The surface this nanobody covers on killer suppression protein HigA, from Alphaproteobacteria, consists mostly of β-strands and their flanking loops, including a proline-rich stretch. The effects described here, structures and outcomes alike, are computed predictions that no experiment has verified.

Target sequence: MELSFANAAIEKLCSNEREMKRRYGNDGARKLKTRLSELDAADRVGDLAAGNPHQLTGDLAGQYSLRLNGGNRLILAPVPPVPRAEDGSIAWAMVEHVMIMEIGDYHD

Starting nanobody: EVQLVESGGGLVQAGGSLRLSCAASGFTSPIYATYWYRQAPGKEREWVAAIYSTGETDYADSVKGRFTISRDNSKNTVYLQMNSLKPEDTAVYYCNVLAGTGRFRFGEYWGQGTQVTVSS

Predicted structure:
């Protein structure tokens, strides 16, 4: 699916294995690379299987999460045009374009 | 206080051109994307164009080749250059900004809109 990046720092991190290793260690870099490859290959968010893909709720509603190492997550937002159900909620399974918003532990 | 102000709308004959502006002020966090949407009477608001913080752009199929989105960071302003306008482009055009509001928190901001009317 099509990927966009919240800013240049996130884009550089996602294209630079040395930076991934520096930030997250060897294991974290491997998992981030795997998640990015899976995102790139999938047609829709509904096709994702690994990393406990799920939408976030509460204060983080409108966002989507993929697991990395430990408590670290890859956080996504939908990019227009955003598919919606009849009740107005985001039809995440049909989303074909996501923005990588943040990579880290959102519990802090 | 965060504000988005659209301008540049007006009445134009089919085949003509307009340039819309979206001036942003009061943002203290990074702007991740700026979108243009439009809404014709009795229709749902539809996405038109995007410019991302990386400088990449994207367009709805109905406007590709006719509209160009651009950004002037020195003025904190995003533009929509609309060429070869058609009556079907008649709508209120809205600026929409996706920006950070805190760690793992994002907000959408909307302007008041500017009217574009294309006469045949």
């Amino acid at each position: 699916m099509e990927l966009s990046f919240a800013n240049a720092a996130i884009e550089k991190l996602c294209s630079n294995e040395r930076e991934m290793k520096r930030r997250y260690g060897n294991d974290g870099a491997r998992k981030l690379k795997t998640r990015l490859s899976e995102l790139d290959a999938a047609d829709r968010v509904g096709d994702l299987a690994a990393g406990n893909p799920h939408q976030l709720t509460g204060d983080l509603a409108g966002q989507y999460s993929l697991r990395l190492n430990g408590g670290n997550r890859l956080i996504l937002a939908p990019v227009p045009p955003v598919p919606r159900a009849e009740d107005g909620s985001i039809a995440w399974a049909m989303v074909e374009h996501v923005m990588i918003m943040e990579i880290g532990d959102y519990h802090d | 206080e965060v504000q988005l102000v659209e301008s540049g709308g007006g009445l134009v004959q089919a085949g003509g051109s307009l340039r819309l502006s979206c001036a942003a002020s009061g943002f203290t966090s990074p702007i991740y994307a700026t979108y243009w949407y439009r809404q014709a009477p009795g229709k749902e608001r539809e996405w038109v164009a995007a410019i991302y913080s990386t400088g990449e752009t994207d367009y709805a199929d109905s406007v590709k080749g006719r509209f160009t989105i651009s950004r002037d960071n020195s003025k904190n302003t995003v533009y929509l250059q609309m060429n070869s306008l058609k009556p079907e482009d008649t709508a209120v055009y809205y600026c929409n900004v996706l920006a950070g509001t805190g760690r793992f928190r994002f907000g959408e901001y909307w302007g008041q809109g500017t009217q574009v009317t294309v006469s045949s």

Residues are numbered sequentially along each chain, not by an antibody scheme. Each variant is made from and compared with the reference, the best design so far, which is initially the starting nanobody.

F104Q replaces a CDR3 phenylalanine that lies against target I75, E102, G104, D105 and Y106 and makes a backbone hydrogen bond to E102. The variant ranks lower, and the model cannot place it reliably. Glutamine probably offers too little nonpolar surface to replace the ring.

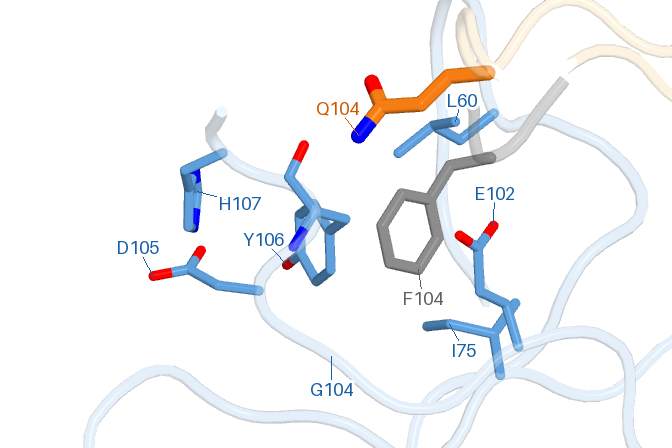
F104Q near target I75, E102 and Y106, with the variant laid onto the reference pose, the old side chain gray, the new one orange and target residues blue. The close-ups each come from a single predicted structure, whose polar contacts are dashed; the text goes by what most predictions agree on, which may be fewer bonds.

R103Y changes the neighboring CDR3 arginine, which hydrogen-bonds to the backbone of target D105. Predicted binding is reduced, with no dependable binding geometry. Losing that bond, or a positive charge near an acidic stretch of the target, may be responsible.

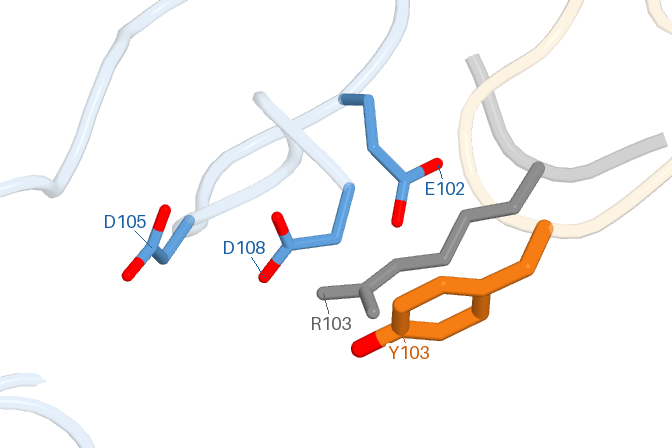
R103Y with target E102, D105 and D108.

F106A removes the CDR3 ring that rests on target Q63 and M101. This edit is expected to hurt. The modelled complex becomes uncertain, plausibly because a methyl group leaves most of the ring's space empty. The starting nanobody remains the reference.

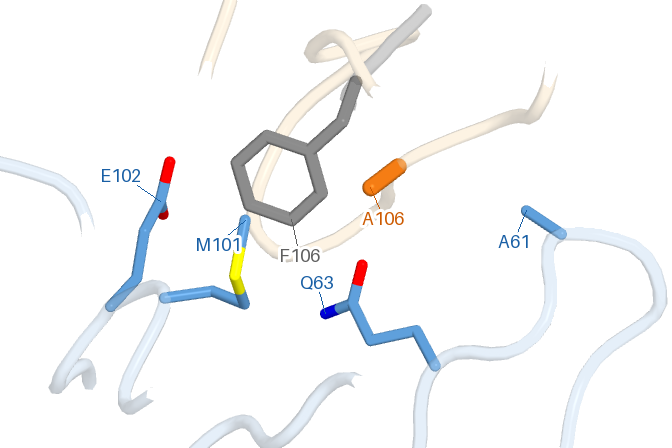
F106A with target Q63, M101 and E102.

S53G takes the side chain off a CDR2 serine that hydrogen-bonds to the backbone of target A6. The modelled interaction gets stronger. Glycine only grazes target A6 and N7, but binder T54 now meets target F5. A more flexible backbone may let CDR2 settle against this part of the target. S53G is carried forward.

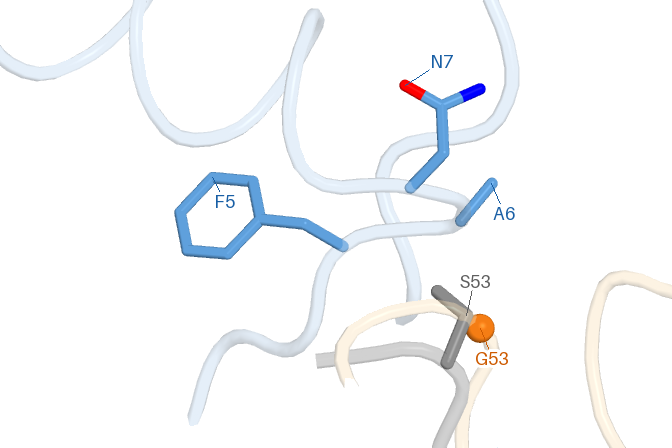
S53G with target F5, A6 and N7.

R105G removes a CDR3 arginine that, in the reference, forms a salt bridge with target D59 and touches L60. Predicted affinity is much higher. Glycine makes a backbone hydrogen bond to target E102, binder Y32 gains both side-chain contact and a hydrogen bond with E102, and binder F104 reaches target R73. Meanwhile, binder Y37, Y52 and T54 lose touch with target P80, V79 and F5, respectively. Glycine likely allows a closer fit of CDR3 that is worth more than the salt bridge. The reference now carries S53G+R105G.

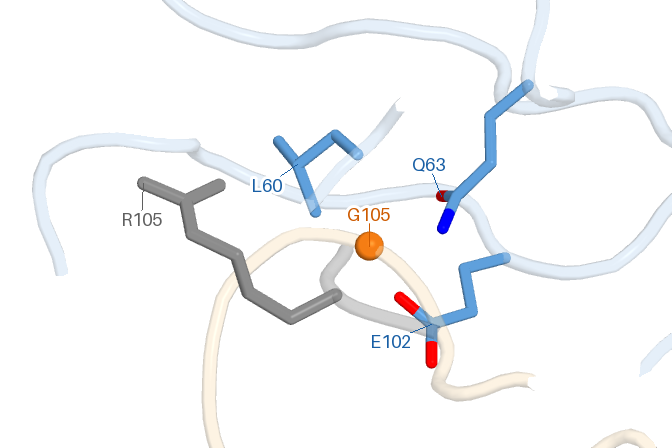
R105G with target L60, Q63 and E102, the old binder laid onto the new pose.

F106Y adds a hydroxyl to the binder ring that now sits against target Q63, I75, A77 and M101, with a backbone hydrogen bond to Q63. Predicted binding is essentially unchanged. Tyrosine preserves these contacts, and binder F104 picks up target E102 and I103. The shared six-membered ring seems to be what counts, and the reference keeps phenylalanine.

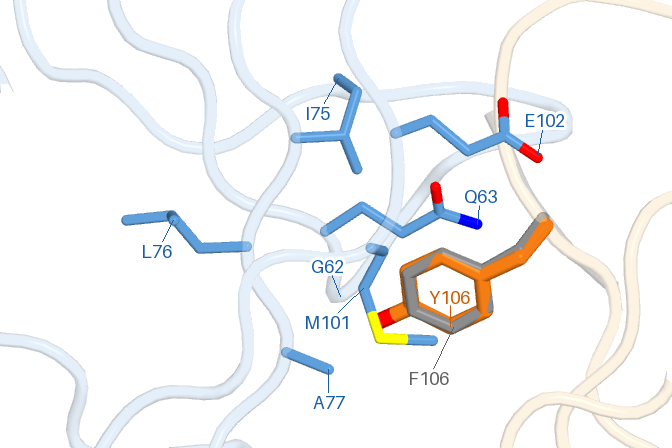
F106Y with target Q63, I75, A77 and M101.

F106S puts a small polar residue in place of that same ring between target Q63, I75, A77 and M101. The variant ranks far lower and has no well-defined position on the target. Like alanine, serine is probably too small to cover this largely hydrophobic patch.

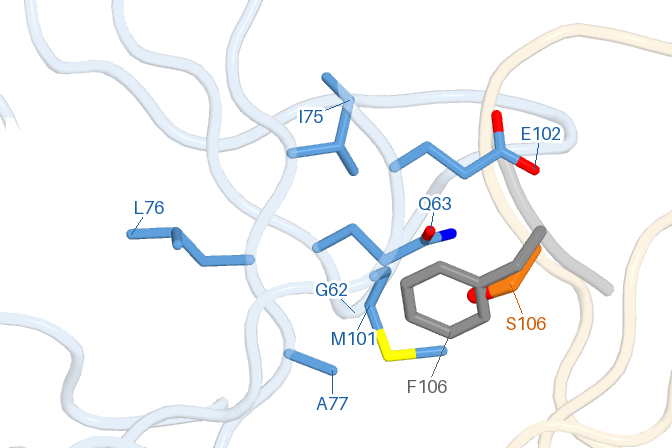
F106S with target Q63, I75, A77 and M101.

Y35S shortens a CDR1 tyrosine that leans on target P80. Predicted binding is sharply reduced, and the model no longer settles on an arrangement. Aromatic rings stack well against proline, and serine has no comparable face to offer.

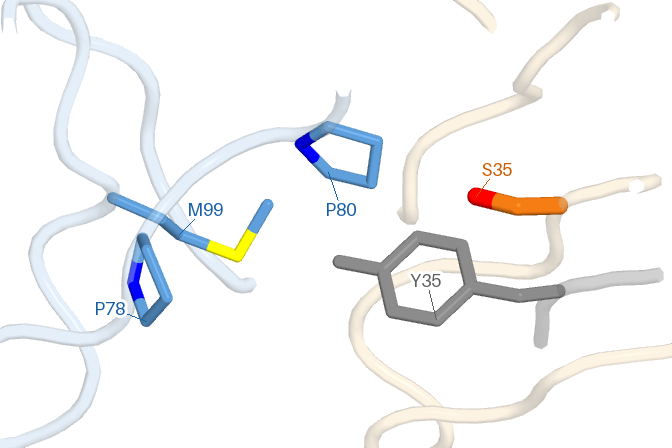
Y35S with target P78, P80 and M99.

F104R brings a positive charge to the binder position whose ring now lies among target L56, L60, R73, I75 and Y106. The modelled interaction gets much weaker. Arginine contacts target D108 instead of that cluster. It likely suits the nonpolar residues poorly, and target R73 may repel it.

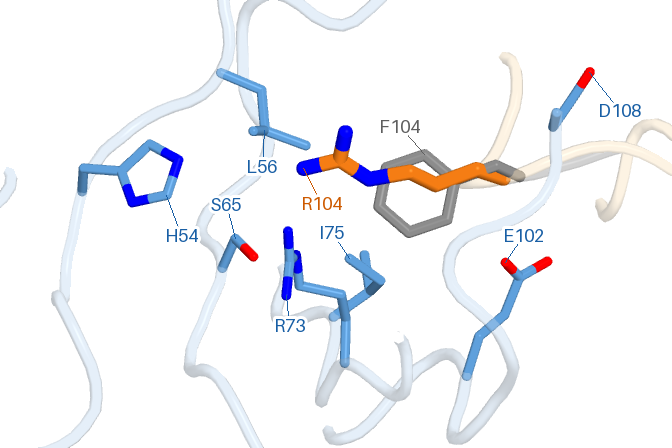
F104R with target L56, R73, I75 and D108.

G105A adds a methyl group to the CDR3 glycine whose backbone bonds to target E102. This is expected to hurt considerably. The nanobody shifts, and alanine only brushes target Y64. Binder Y32 and L98 lose their nonpolar contacts with target E102 and M101, respectively, and binder F106 loses its backbone bond to target Q63. A new salt bridge from binder E108 to target R84 does not compensate. Since both arginine and alanine trail glycine, the favored loop shape seems to leave no room for a side chain.

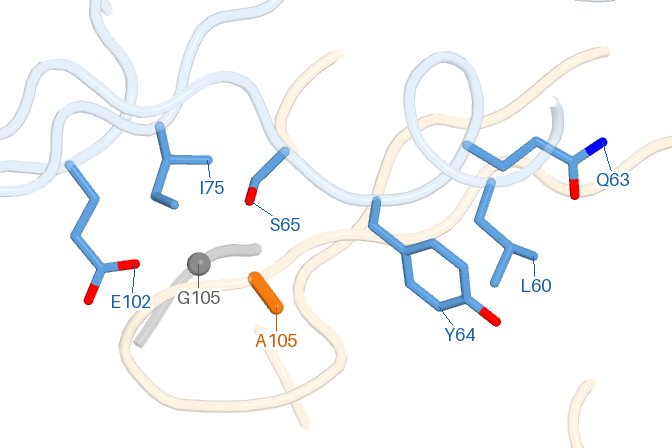
G105A with target Q63, Y64 and E102.

F104E places a negative charge where the binder's ring meets target L56, L60, R73, I75 and Y106. Predicted affinity is far lower. Glutamate retains only the contact with target Y106 and forms no salt bridge with R73. Neutral polar, positive and negative replacements have all lost ground, which suggests a need for hydrophobic bulk.

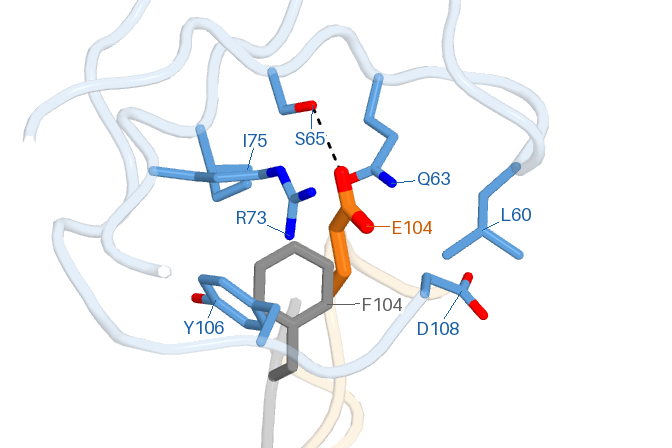
F104E with target L60, R73, I75 and Y106.

E56T alters a CDR2 glutamate that has no consistent contact with the target. The variant ranks about level with the reference. Threonine finds no steady partner either, which probably explains the indifference, and the edit is not kept.

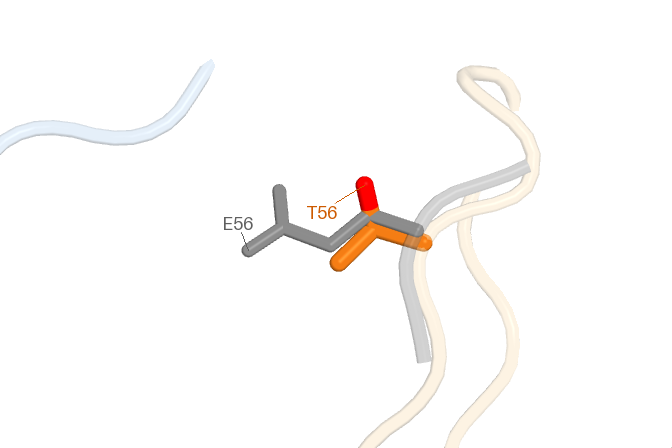
E56T, with no target residue close enough to be drawn.

L98M exchanges a CDR3 leucine resting on target M101 for another hydrophobic residue. Predicted binding drops steeply. Methionine still touches M101, so the contacts do not explain the loss. Leucine's branched, less flexible shape may matter.

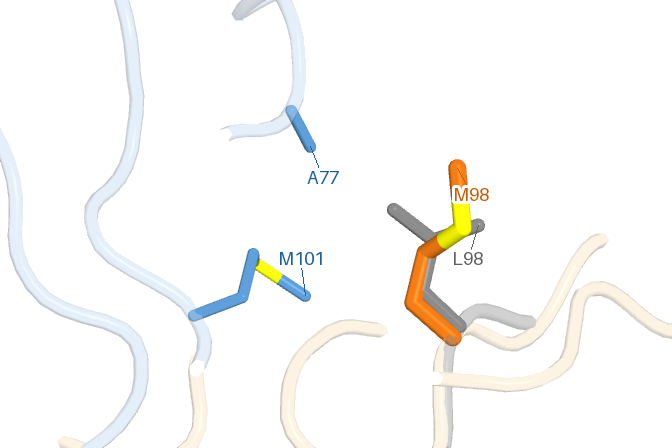
L98M with target A77 and M101.

Y35T puts threonine in place of the binder tyrosine against target P80. The variant ranks much lower, and its placement is unreliable. As with serine, a short hydroxyl-bearing side chain apparently cannot stand in for the ring.

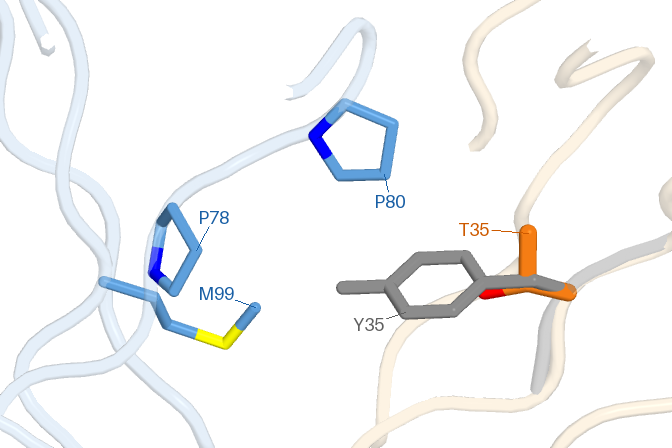
Y35T with target P78, P80 and M99, the variant laid onto the reference pose.

F106H substitutes an imidazole for the binder's phenyl ring against target Q63, I75, A77 and M101. The modelled interaction is far weaker, with no clear docking geometry. Histidine is aromatic, but probably too small and polar to do what phenylalanine and tyrosine do here.

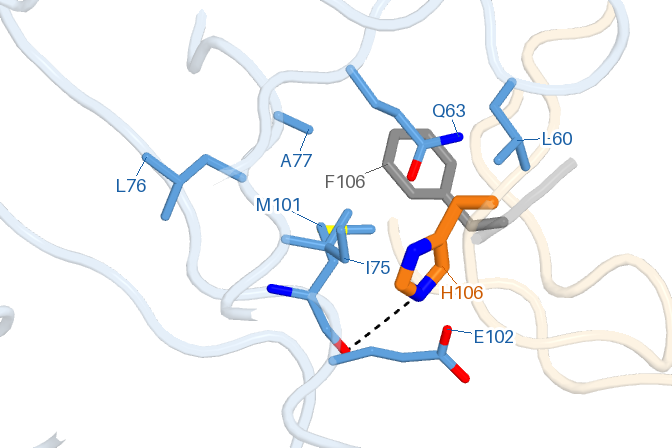
F106H with target Q63, I75, A77 and M101.

F106R sets a long, charged side chain at the same site, in place of the ring on target Q63, I75, A77 and M101. It is expected to hurt badly, and the model cannot fix the nanobody's position. Size alone seems insufficient, perhaps because a charge is costly to bury on this patch.

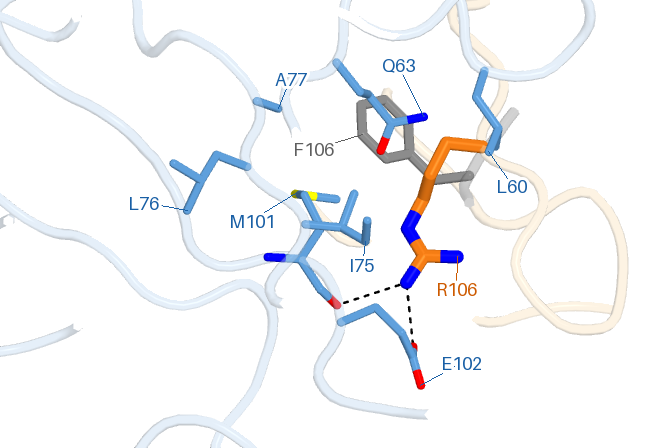
F106R with target Q63, I75, A77 and M101.

Y52H swaps a CDR2 tyrosine that touches target M99 for histidine. Predicted binding is improved. Histidine keeps the M99 contact, binder A33 joins it there, and binder T54 regains target F5. The smaller ring may let CDR1 and CDR2 approach more closely. This edit is kept.

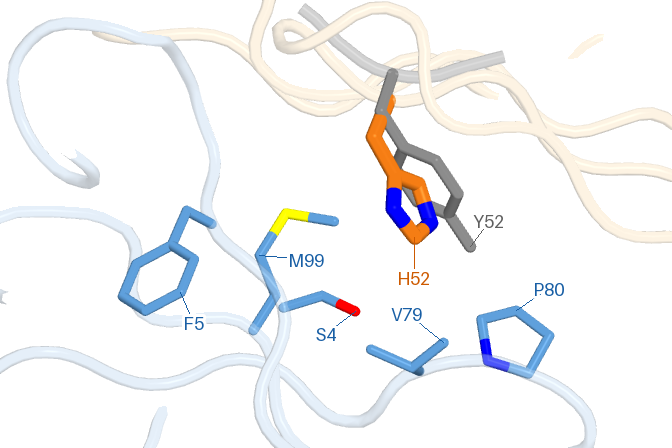
Y52H with target F5, V79 and M99.

The best design overall is Y52H+S53G+R105G, which ranks far higher than the starting nanobody and has a confidently modelled interface.

Final sequence: EVQLVESGGGLVQAGGSLRLSCAASGFTSPIYATYWYRQAPGKEREWVAAIHGTGETDYADSVKGRFTISRDNSKNTVYLQMNSLKPEDTAVYYCNVLAGTGRFGFGEYWGQGTQVTVSS

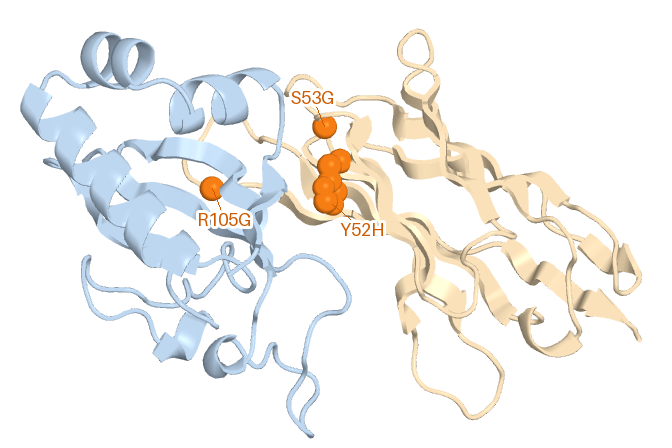
The final complex, with the target pale blue, the binder pale orange and the side chains that differ from the start as orange spheres.

On this target, the predictions favor an interface anchored by large rings in CDR3. Binder F104 covers target L56, L60, R73, I75, G104 and Y106, while phenylalanine or tyrosine at binder 106 covers target Q63, I75, A77 and M101. Glycine is preferred between them, at binder 105, and leucine at binder 98 against target M101. Binder Y35 supplies a ring for target P80. Binder W47 on target P80 and P81, and binder Y32 on target A6, M101 and E102, also belong to the interface, though neither is varied.

In CDR2, the predictions favor histidine over tyrosine at binder 52, beside target M99, and glycine at 53, whose backbone bonds to that of target A6 in the final model. Binder 56 accepts glutamate or threonine, although the final model has E56 bonded to target S4 and near the like-charged target E2. The changes to avoid are polar or charged residues at binder 104, small or charged residues or histidine at 106, a side chain at 105, short side chains at 35, methionine at 98 and, as tested in the starting design, tyrosine at 103.